# Antibody Fv variants against a DUF192 protein

The target is a DUF192 domain-containing protein from Clostridiaceae.

Target sequence: MHHEAILFKPCNSIHTFFMKFNIDVLFLDKNMVVIKKIEGLEKGKVAYVKDASFVIEAGAGRFSGIETGSHIAYNL

Starting Fv, with each chain numbered sequentially: VH: EVKLEESGGGLVQPGGSMKLSCVASGISLEDNFVSWVRQSPEKGLEWVAEIFSKDDDYATHYAASVKGRFTISRDDSKSSVYLQMNNLRPEDTGIYYCTTIQVDDKPEYYWGQGTSLTVSS VL: DIVLTQSPASLAVSLGQRATISCRASESVRVFLSNQLNWFQQRPGQPPKLLIYATSSLASGVPARFSGSGSGTDFSLNIHPMEEDDTAMYFCQQRYKTPWTFGGGTKLEIK

Modelled complex:
Amino acid sequence: MHHEAILFKPCNSIHTFFMKFNIDVLFLDKNMVVIKKIEGLEKGKVAYVKDASFVIEAGAGRFSGIETGSHIAYNL
Amino acid sequence: EVKLEESGGGLVQPGGSMKLSCVASGISLEDNFVSWVRQSPEKGLEWVAEIFSKDDDYATHYAASVKGRFTISRDDSKSSVYLQMNNLRPEDTGIYYCTTIQVDDKPEYYWGQGTSLTVSS
Amino acid sequence: DIVLTQSPASLAVSLGQRATISCRASESVRVFLSNQLNWFQQRPGQPPKLLIYATSSLASGVPARFSGSGSGTDFSLNIHPMEEDDTAMYFCQQRYKTPWTFGGGTKLEIK
Repeated sequence: MHHEAILFKPCNSIHTFFMKFNIDVLFLDKNMVVIKKIEGLEKGKVAYVKDASFVIEAGAGRFSGIETGSHIAYNL
Repeated sequence: EVKLEESGGGLVQPGGSMKLSCVASGISLEDNFVSWVRQSPEKGLEWVAEIFSKDDDYATHYAASVKGRFTISRDDSKSSVYLQMNNLRPEDTGIYYCTTIQVDDKPEYYWGQGTSLTVSS
Repeated sequence: DIVLTQSPASLAVSLGQRATISCRASESVRVFLSNQLNWFQQRPGQPPKLLIYATSSLASGVPARFSGSGSGTDFSLNIHPMEEDDTAMYFCQQRYKTPWTFGGGTKLEIK
């Protein structure tokens, strides 16, 4: 069970080639609005969203209840 | 067996252009992202560029040192990836490797043998 | 950019002894419980070959005398016992974020 989310900025893609577990991913526009969510992204994958400005990664289940169009408040 | 083979390197003057090729066999390249990595005595190993598969819109990313001068492209029907290099500088000198990564159970990080580029007067 | 600093730059180790190579990252490469730090071996005239991924996992076909450890910013590659075929350059690489960066390398030789 992972406790934290990790923000990458600027970022519109991710690689999981060397991950050892599945992750949940949010792609966000420059206004921190979710434009894509991927749940259970497996190792050995790549994901890309052309218009994303940020990526948030978290452990499985952390983004339950977050949908496309949600505004995310993230404090580093 | 997966094999990557680079070609197209050589001697070029500063400001010149060169195009590198990477041909893959034993792998379906069209499903895989591909990178170029270069190596020189002065700077060691440097990631240069990557190109994603068709499923990811053939998205490309570049190292800051080459952005605007280098263009990565692919032709999946020829199992090939290319690196067009324009406005070459002496610091671009090195051995250029194409690479890809496949994950079955464990990651397999494939490298070609490299092609040598020398940028000198 | 994440800078990876390896030490020592060069190391000579007697057959059967332990070789230890360090890699220090300028910022954490940790994704939750996974540290995105790989080790490569490069023999003269050959491309790099993956030895260890995610800090401590052995790549396919790599003998158990290679091991990796560390967390966050400080990582080590360990070779024990040292064998003649281990004479090579060794590089760390981070896969935490772009640009993907490498350490400057460590030359390992038999004493």

All structures and binding outcomes here are predictions from modeled interfaces, not measurements.

## Heavy-chain D to N at position 56 and P to A at position 107

With D to N at position 56 in CDR-H2 and P to A at position 107 in CDR-H3, predicted affinity falls. Originally, heavy-chain D56 rests against target Y48 and heavy-chain P107 against target F18. The variant has no reliable pose, and neither mutation can be singled out. The starting design remains the current lead.

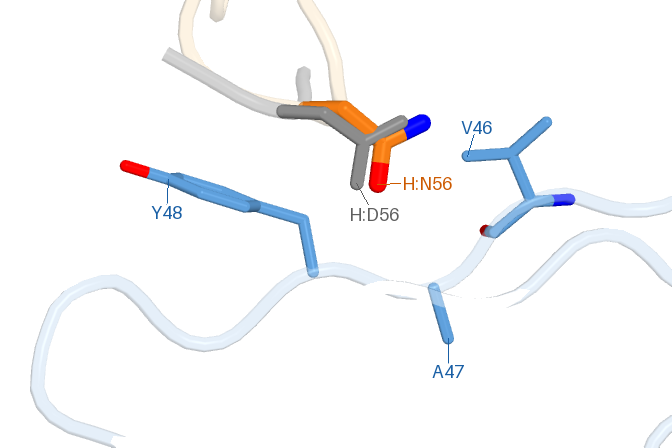
Heavy-chain D to N at position 56, with the old side chain gray, the new one orange, and target V46, A47 and Y48 blue. Dashes in these pictures mark polar contacts in a single prediction; the discussion ignores those that don't recur across predictions.

## Light-chain Q to T at position 36

Q to T at position 36 in CDR-L1 leaves predicted affinity about the same and is not kept. Light-chain Q36 touches target F18 and hydrogen-bonds to its backbone. Threonine is polar but shorter, and its placement is uncertain, so the contacts do not explain the tolerance.

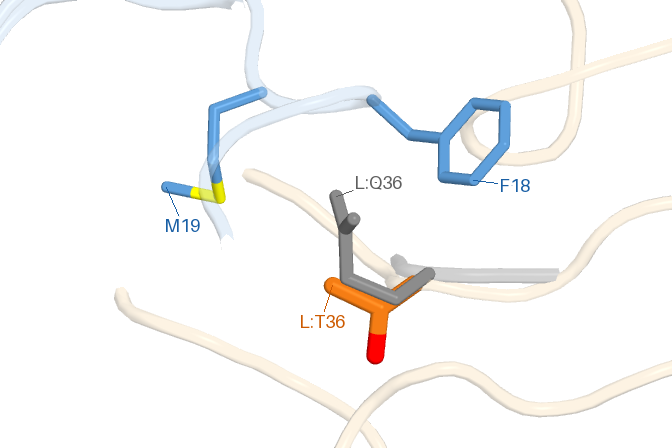
Light-chain Q to T at position 36, near target F18 and M19.

## Heavy-chain F to R at position 33 and F to Y at position 52

Combining F to R at position 33 in CDR-H1 with F to Y at position 52 in CDR-H2 is computed to be unfavorable. In the current lead, heavy-chain F33 meets target H15 and F17, while heavy-chain F52 covers target S13, H15, V46 and Y48. A charge or hydroxyl may be costly to bury here, but no dependable structure confirms this. Both mutations are dropped.

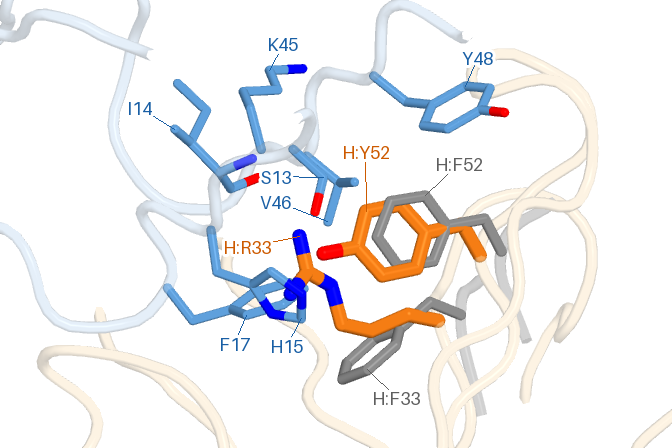
Heavy-chain F to R at position 33 and F to Y at position 52, overlaid on the earlier pose with target H15, F17, V46 and Y48.

## Light-chain R to H at position 95

Predicted affinity rises with R to H at position 95 in CDR-L3. Light-chain R95 hydrogen-bonds to target H15 and touches target F18, whereas histidine lies against both without that bond. A compact, mostly neutral ring plausibly suits these aromatic neighbors better than a long, charged side chain. This variant becomes the current lead.

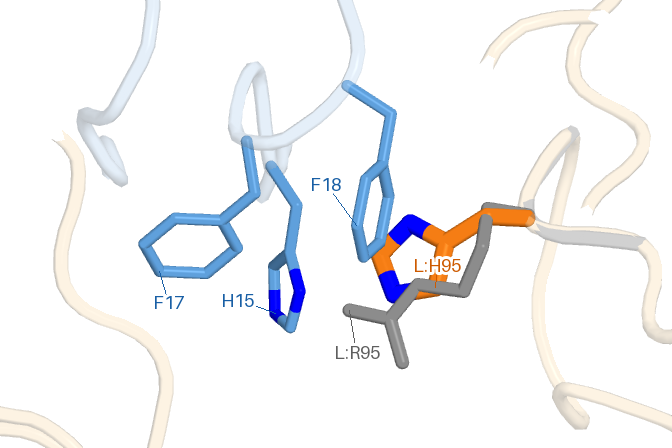
Light-chain R to H at position 95, beside target H15, F17 and F18.

## Heavy-chain V to T at position 103

V to T at position 103 in CDR-H3 is computed to be roughly neutral and is not retained. Heavy-chain V103 contacts target F17 and G44. The similarly sized threonine still touches target G44 and hydrogen-bonds to the backbone of target F17, perhaps offsetting the lost nonpolar contact.

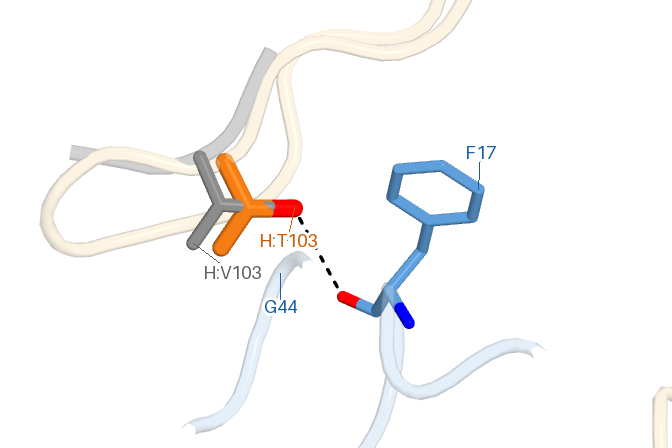
Heavy-chain V to T at position 103, with target F17 and G44.

## Heavy-chain K to G at position 106

The variant with K to G at position 106 in CDR-H3 is predicted to bind worse and is set aside. Heavy-chain K106 has no persistent target contact and the variant's pose is unresolved, so contacts offer no explanation. Glycine might loosen the loop that positions neighboring heavy-chain P107.

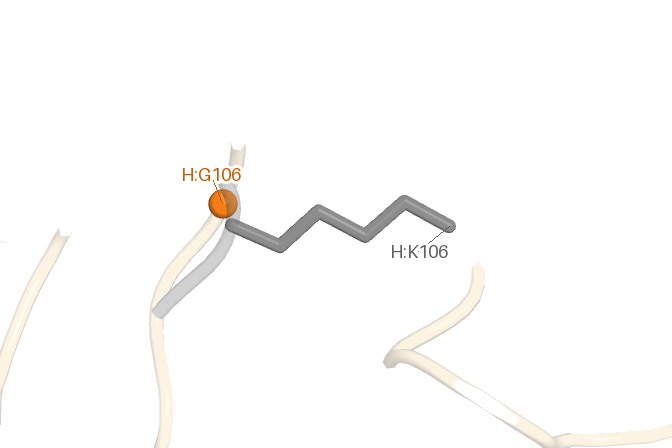
Heavy-chain K to G at position 106, with no target residue close enough to draw.

## Heavy-chain Y to N at position 109 and light-chain N to D at position 38

Y to N at position 109 in CDR-H3, together with N to D at position 38 in CDR-L1, sharply decreases predicted affinity. Both original residues border target F18, and the variant cannot be placed reliably. Removing an aromatic wall or putting a negative charge beside that nonpolar ring could each be responsible. Neither mutation is kept.

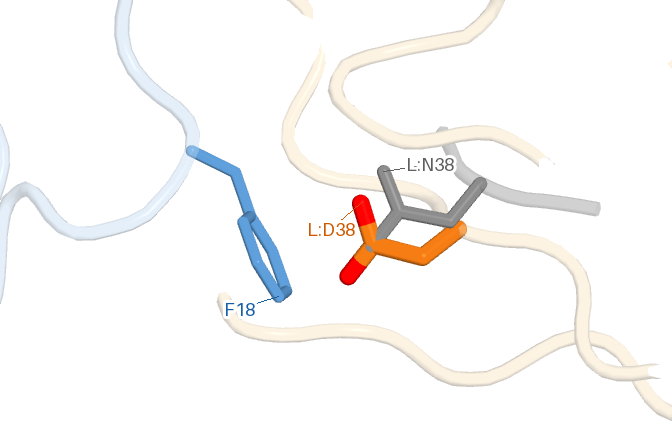
Light-chain N to D at position 38, next to target F18.

## Heavy-chain D to N at position 56 and light-chain V to S at position 31

Predicted affinity holds about steady with D to N at position 56 in CDR-H2 and V to S at position 31 in CDR-L1. Heavy-chain D56 only grazes target V46, A47 and Y48, while asparagine settles against that tyrosine. At light-chain position 31, a hydrogen bond to target E57 replaces nonpolar contacts with target I6 and M19.

Nearby, light-chain F32 leaves target I6, F21 and E57 for target G59, and light-chain L33 reaches target F21. Gains and losses appear to cancel, and the current lead stands.

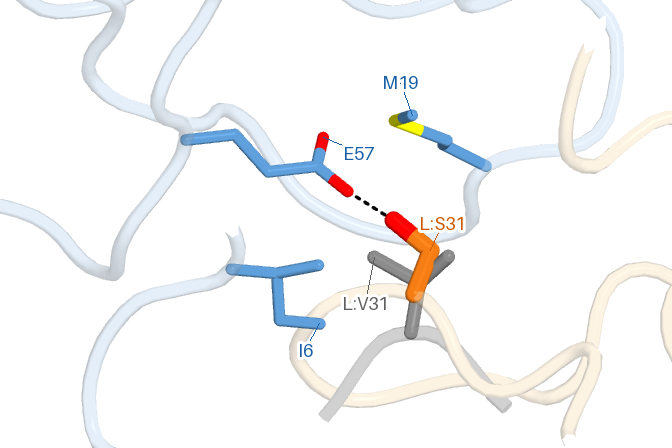
Light-chain V to S at position 31, among target I6, M19 and E57.

## Heavy-chain D to E at position 57

D to E at position 57 in CDR-H2 makes little difference to predicted affinity. Heavy-chain D57 just brushes target Y48. Glutamate keeps the charge and, being one methylene longer, makes fuller contact with that residue, apparently to little effect. The mutation is not adopted.

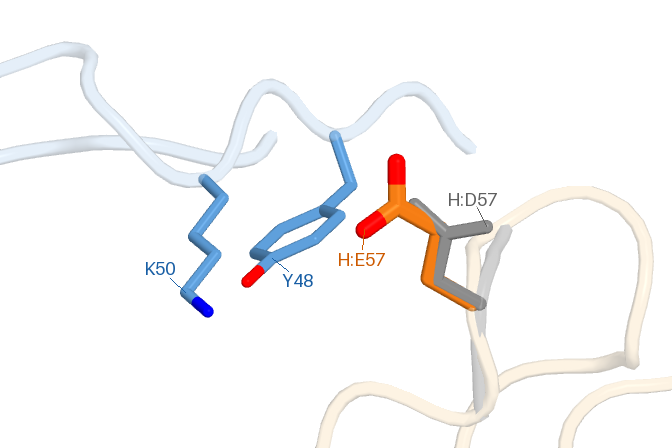
Heavy-chain D to E at position 57, near target Y48 and K50.

## Heavy-chain D to N at position 56 and D to E at position 57

Pairing D to N at position 56 with D to E at position 57 in CDR-H2 is computed to be about neutral. Both new side chains lean on target Y48, which the aspartates only skim. Extra contact with this tyrosine seems to add little, and the current lead keeps both aspartates.

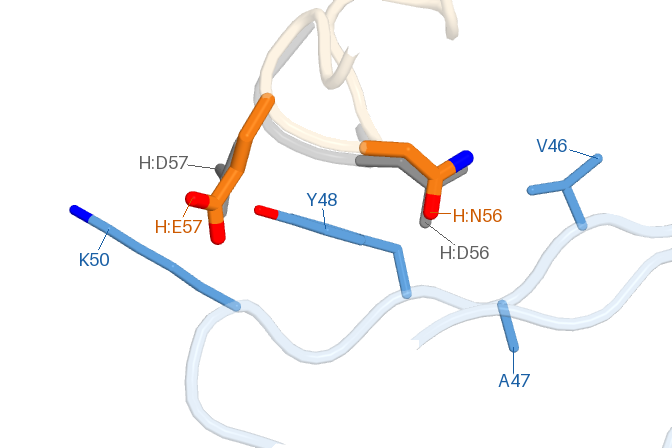
Heavy-chain D to N at position 56 and D to E at position 57, with target V46, A47, Y48 and K50.

## Light-chain Y to I at position 53

With Y to I at position 53 in the light-chain framework, predicted affinity falls steeply. Light-chain Y53 sits against target F18. The new contacts are uncertain, but branched isoleucine probably cannot replace the broad face and reach of an aromatic ring. Tyrosine stays.

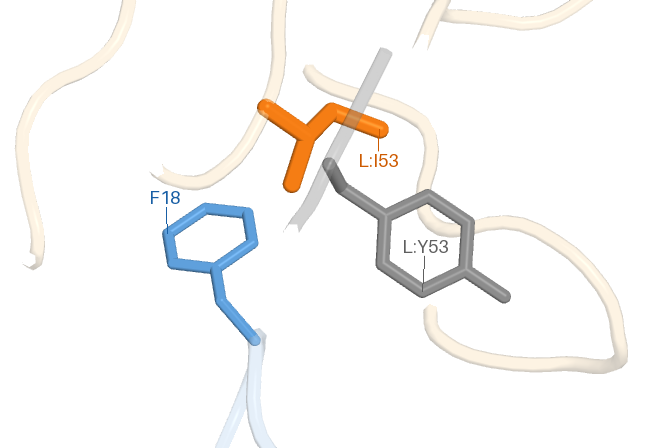
Light-chain Y to I at position 53, beside target F18.

## Heavy-chain E to L at position 50

E to L at position 50 in CDR-H2 is computed to be strongly unfavorable and is discarded. Heavy-chain E50 hydrogen-bonds to target H15, which a leucine side chain cannot do. The histidine may be left without a polar partner, though the variant yields no trustworthy pose to check.

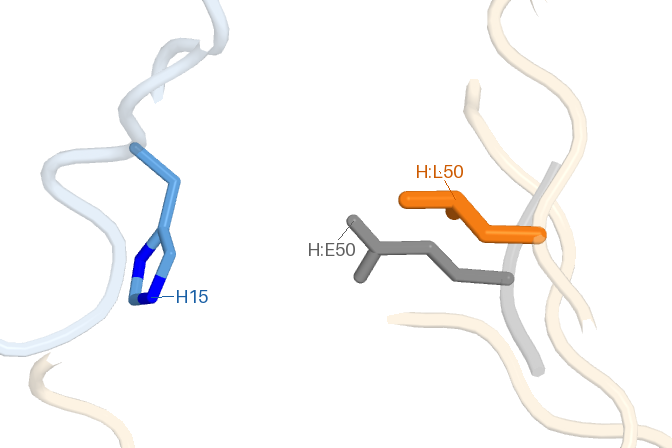
Heavy-chain E to L at position 50, with target H15.

## Heavy-chain P to S at position 107

P to S at position 107 in CDR-H3 gives a variant predicted to bind far worse, so proline stays. Heavy-chain P107 offers target F18 a rigid, nonpolar ring. Serine, whose contacts are unresolved, likely sacrifices both surface and loop stiffness. The earlier decrease in the pair containing alanine here fits this reading.

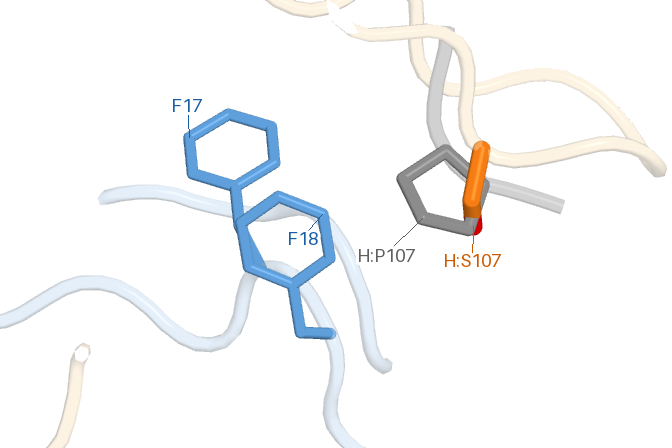
Heavy-chain P to S at position 107, near target F17 and F18.

## Heavy-chain D to V at position 56

Predicted affinity decreases with D to V at position 56 in CDR-H2, and the mutation is dropped. Heavy-chain D56 makes only glancing contact with target V46, A47 and Y48, and valine cannot be located with confidence. Since asparagine is tolerated in two paired variants, valine's branching or nonpolar character seems a likelier cause than the lost charge.

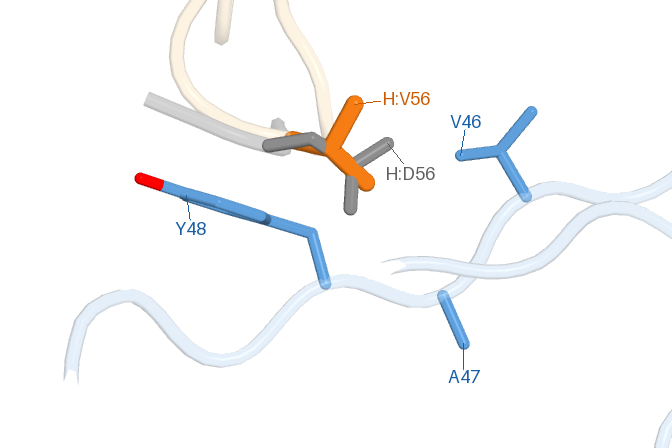
Heavy-chain D to V at position 56, alongside target V46, A47 and Y48.

## Heavy-chain V to I at position 103

V to I at position 103 in CDR-H3 causes a large fall in predicted affinity. Heavy-chain V103 fits against target F17 and G44, while the variant has no clear binding geometry. Given that valine-sized threonine is tolerated, the site may lack room for an extra carbon. Valine is retained.

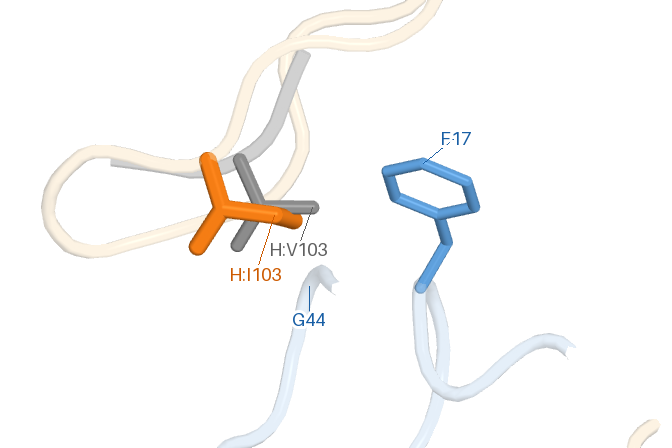
Heavy-chain V to I at position 103, with target F17 and G44.

## Heavy-chain D to G at position 104 and light-chain W to N at position 100

With D to G at position 104 in CDR-H3 and W to N at position 100 in CDR-L3, predicted affinity increases greatly. Heavy-chain D104 scarcely reaches target K43, but glycine hydrogen-bonds to it through its own backbone. Light-chain W100 rests on target H15, whereas asparagine has no lasting target contact.

Elsewhere, heavy-chain V103 gains contact with target K43, and light-chain R30 meets target L7 and hydrogen-bonds to the backbone of target A5. Heavy-chain E50 loses its bond to target H15, and heavy-chain F52 leaves target S13 and Y48. Glycine's backbone freedom and the removal of a bulky ring may let the target reseat, though their separate contributions are unknown. Both mutations join the current lead.

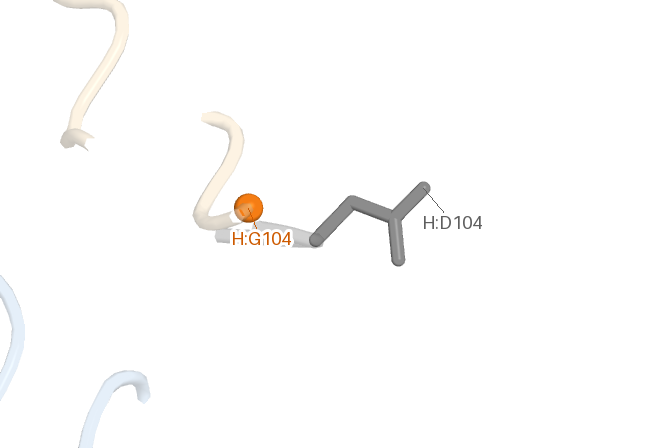
Heavy-chain D to G at position 104, with no target residue within drawing range.

## Heavy-chain F to L at position 52 and light-chain L to Y at position 33

The variant carrying F to L at position 52 in CDR-H2 and L to Y at position 33 in CDR-L1 is predicted to bind worse. Heavy-chain L52 preserves contact with target V46. Light-chain Y33 stays against target E4 and adds a hydrogen bond to the backbone of target H2.

Heavy-chain E50 regains its bond to target H15, but two hydrogen bonds of the current lead disappear: light-chain H95 to target H15, and the heavy-chain D105 backbone to target K43. These losses may outweigh the gains. Neither mutation is carried forward.

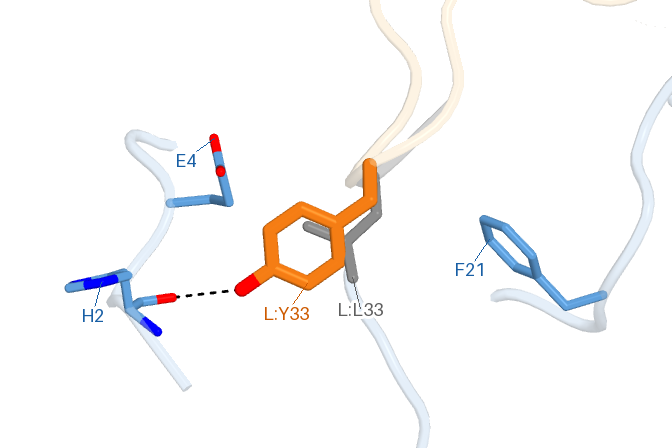
Light-chain L to Y at position 33, near target H2, E4 and F21.

## Light-chain F to L at position 32 and S to R at position 34

F to L at position 32 plus S to R at position 34, both in CDR-L1, is computed to be highly unfavorable. Light-chain F32 nestles among target F21, I23, A58 and G59, and light-chain S34 adjoins target M19 and F21. Leucine may underfill the first site or arginine may crowd the second, but no credible pose distinguishes these possibilities. The current lead is unchanged.

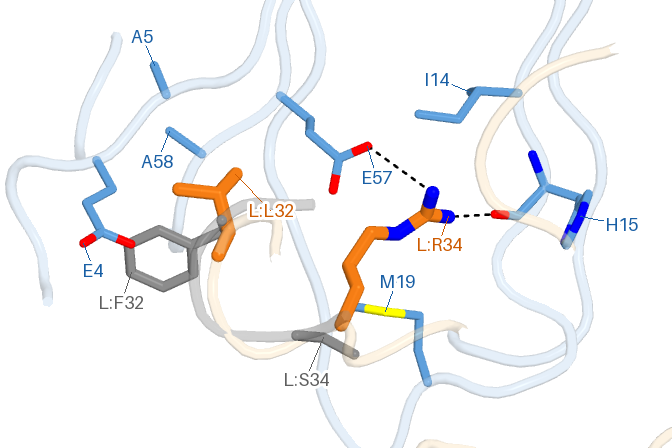
Light-chain F to L at position 32 and S to R at position 34, with target residues including M19, E57 and A58.

## Final design

The best design combines light-chain R to H at position 95, light-chain W to N at position 100 and heavy-chain D to G at position 104. It is predicted to bind far better than the start, with a confidently modeled interface.

Final sequence: VH: EVKLEESGGGLVQPGGSMKLSCVASGISLEDNFVSWVRQSPEKGLEWVAEIFSKDDDYATHYAASVKGRFTISRDDSKSSVYLQMNNLRPEDTGIYYCTTIQVGDKPEYYWGQGTSLTVSS VL: DIVLTQSPASLAVSLGQRATISCRASESVRVFLSNQLNWFQQRPGQPPKLLIYATSSLASGVPARFSGSGSGTDFSLNIHPMEEDDTAMYFCQQHYKTPNTFGGGTKLEIK

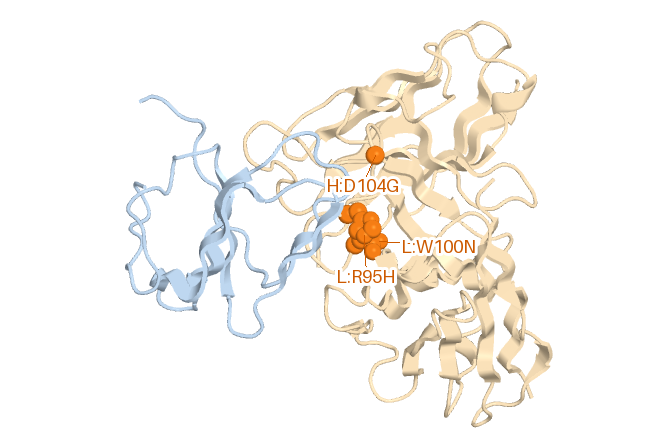
The whole final complex, with the target pale blue, the binder pale orange and side chains that differ from the start as orange spheres.

## What this target wants from a binder

The predictions favor a snug, largely uncharged enclosure for target F18, built from the rings of heavy-chain P107 and light-chain Y53 and H95. Heavy-chain Y109 and light-chain N38 also line it, though they are tested only together. Beside target F17 and G44, heavy-chain position 103 prefers something the size of valine or threonine.

Around target H15 and K43, the predictions favor light-chain H95 and the pairing of heavy-chain G104 with light-chain N100. Glutamate is preferred to leucine at heavy-chain position 50, although its bond to target H15 is absent from the final model. In that model, light-chain R30, Y96, K97 and T98 hydrogen-bond to the target backbone, while aromatic light-chain F32 and small light-chain S34 cover the nonpolar patch around target F21.

The predictions argue against replacing the rings around target F18 with non-ring side chains, enlarging heavy-chain V103, or placing glycine at heavy-chain position 106 or valine at heavy-chain position 56. Extra contact with target Y48 brings no evident gain in predicted affinity, and a new hydrogen bond is best weighed against the contacts lost along with it.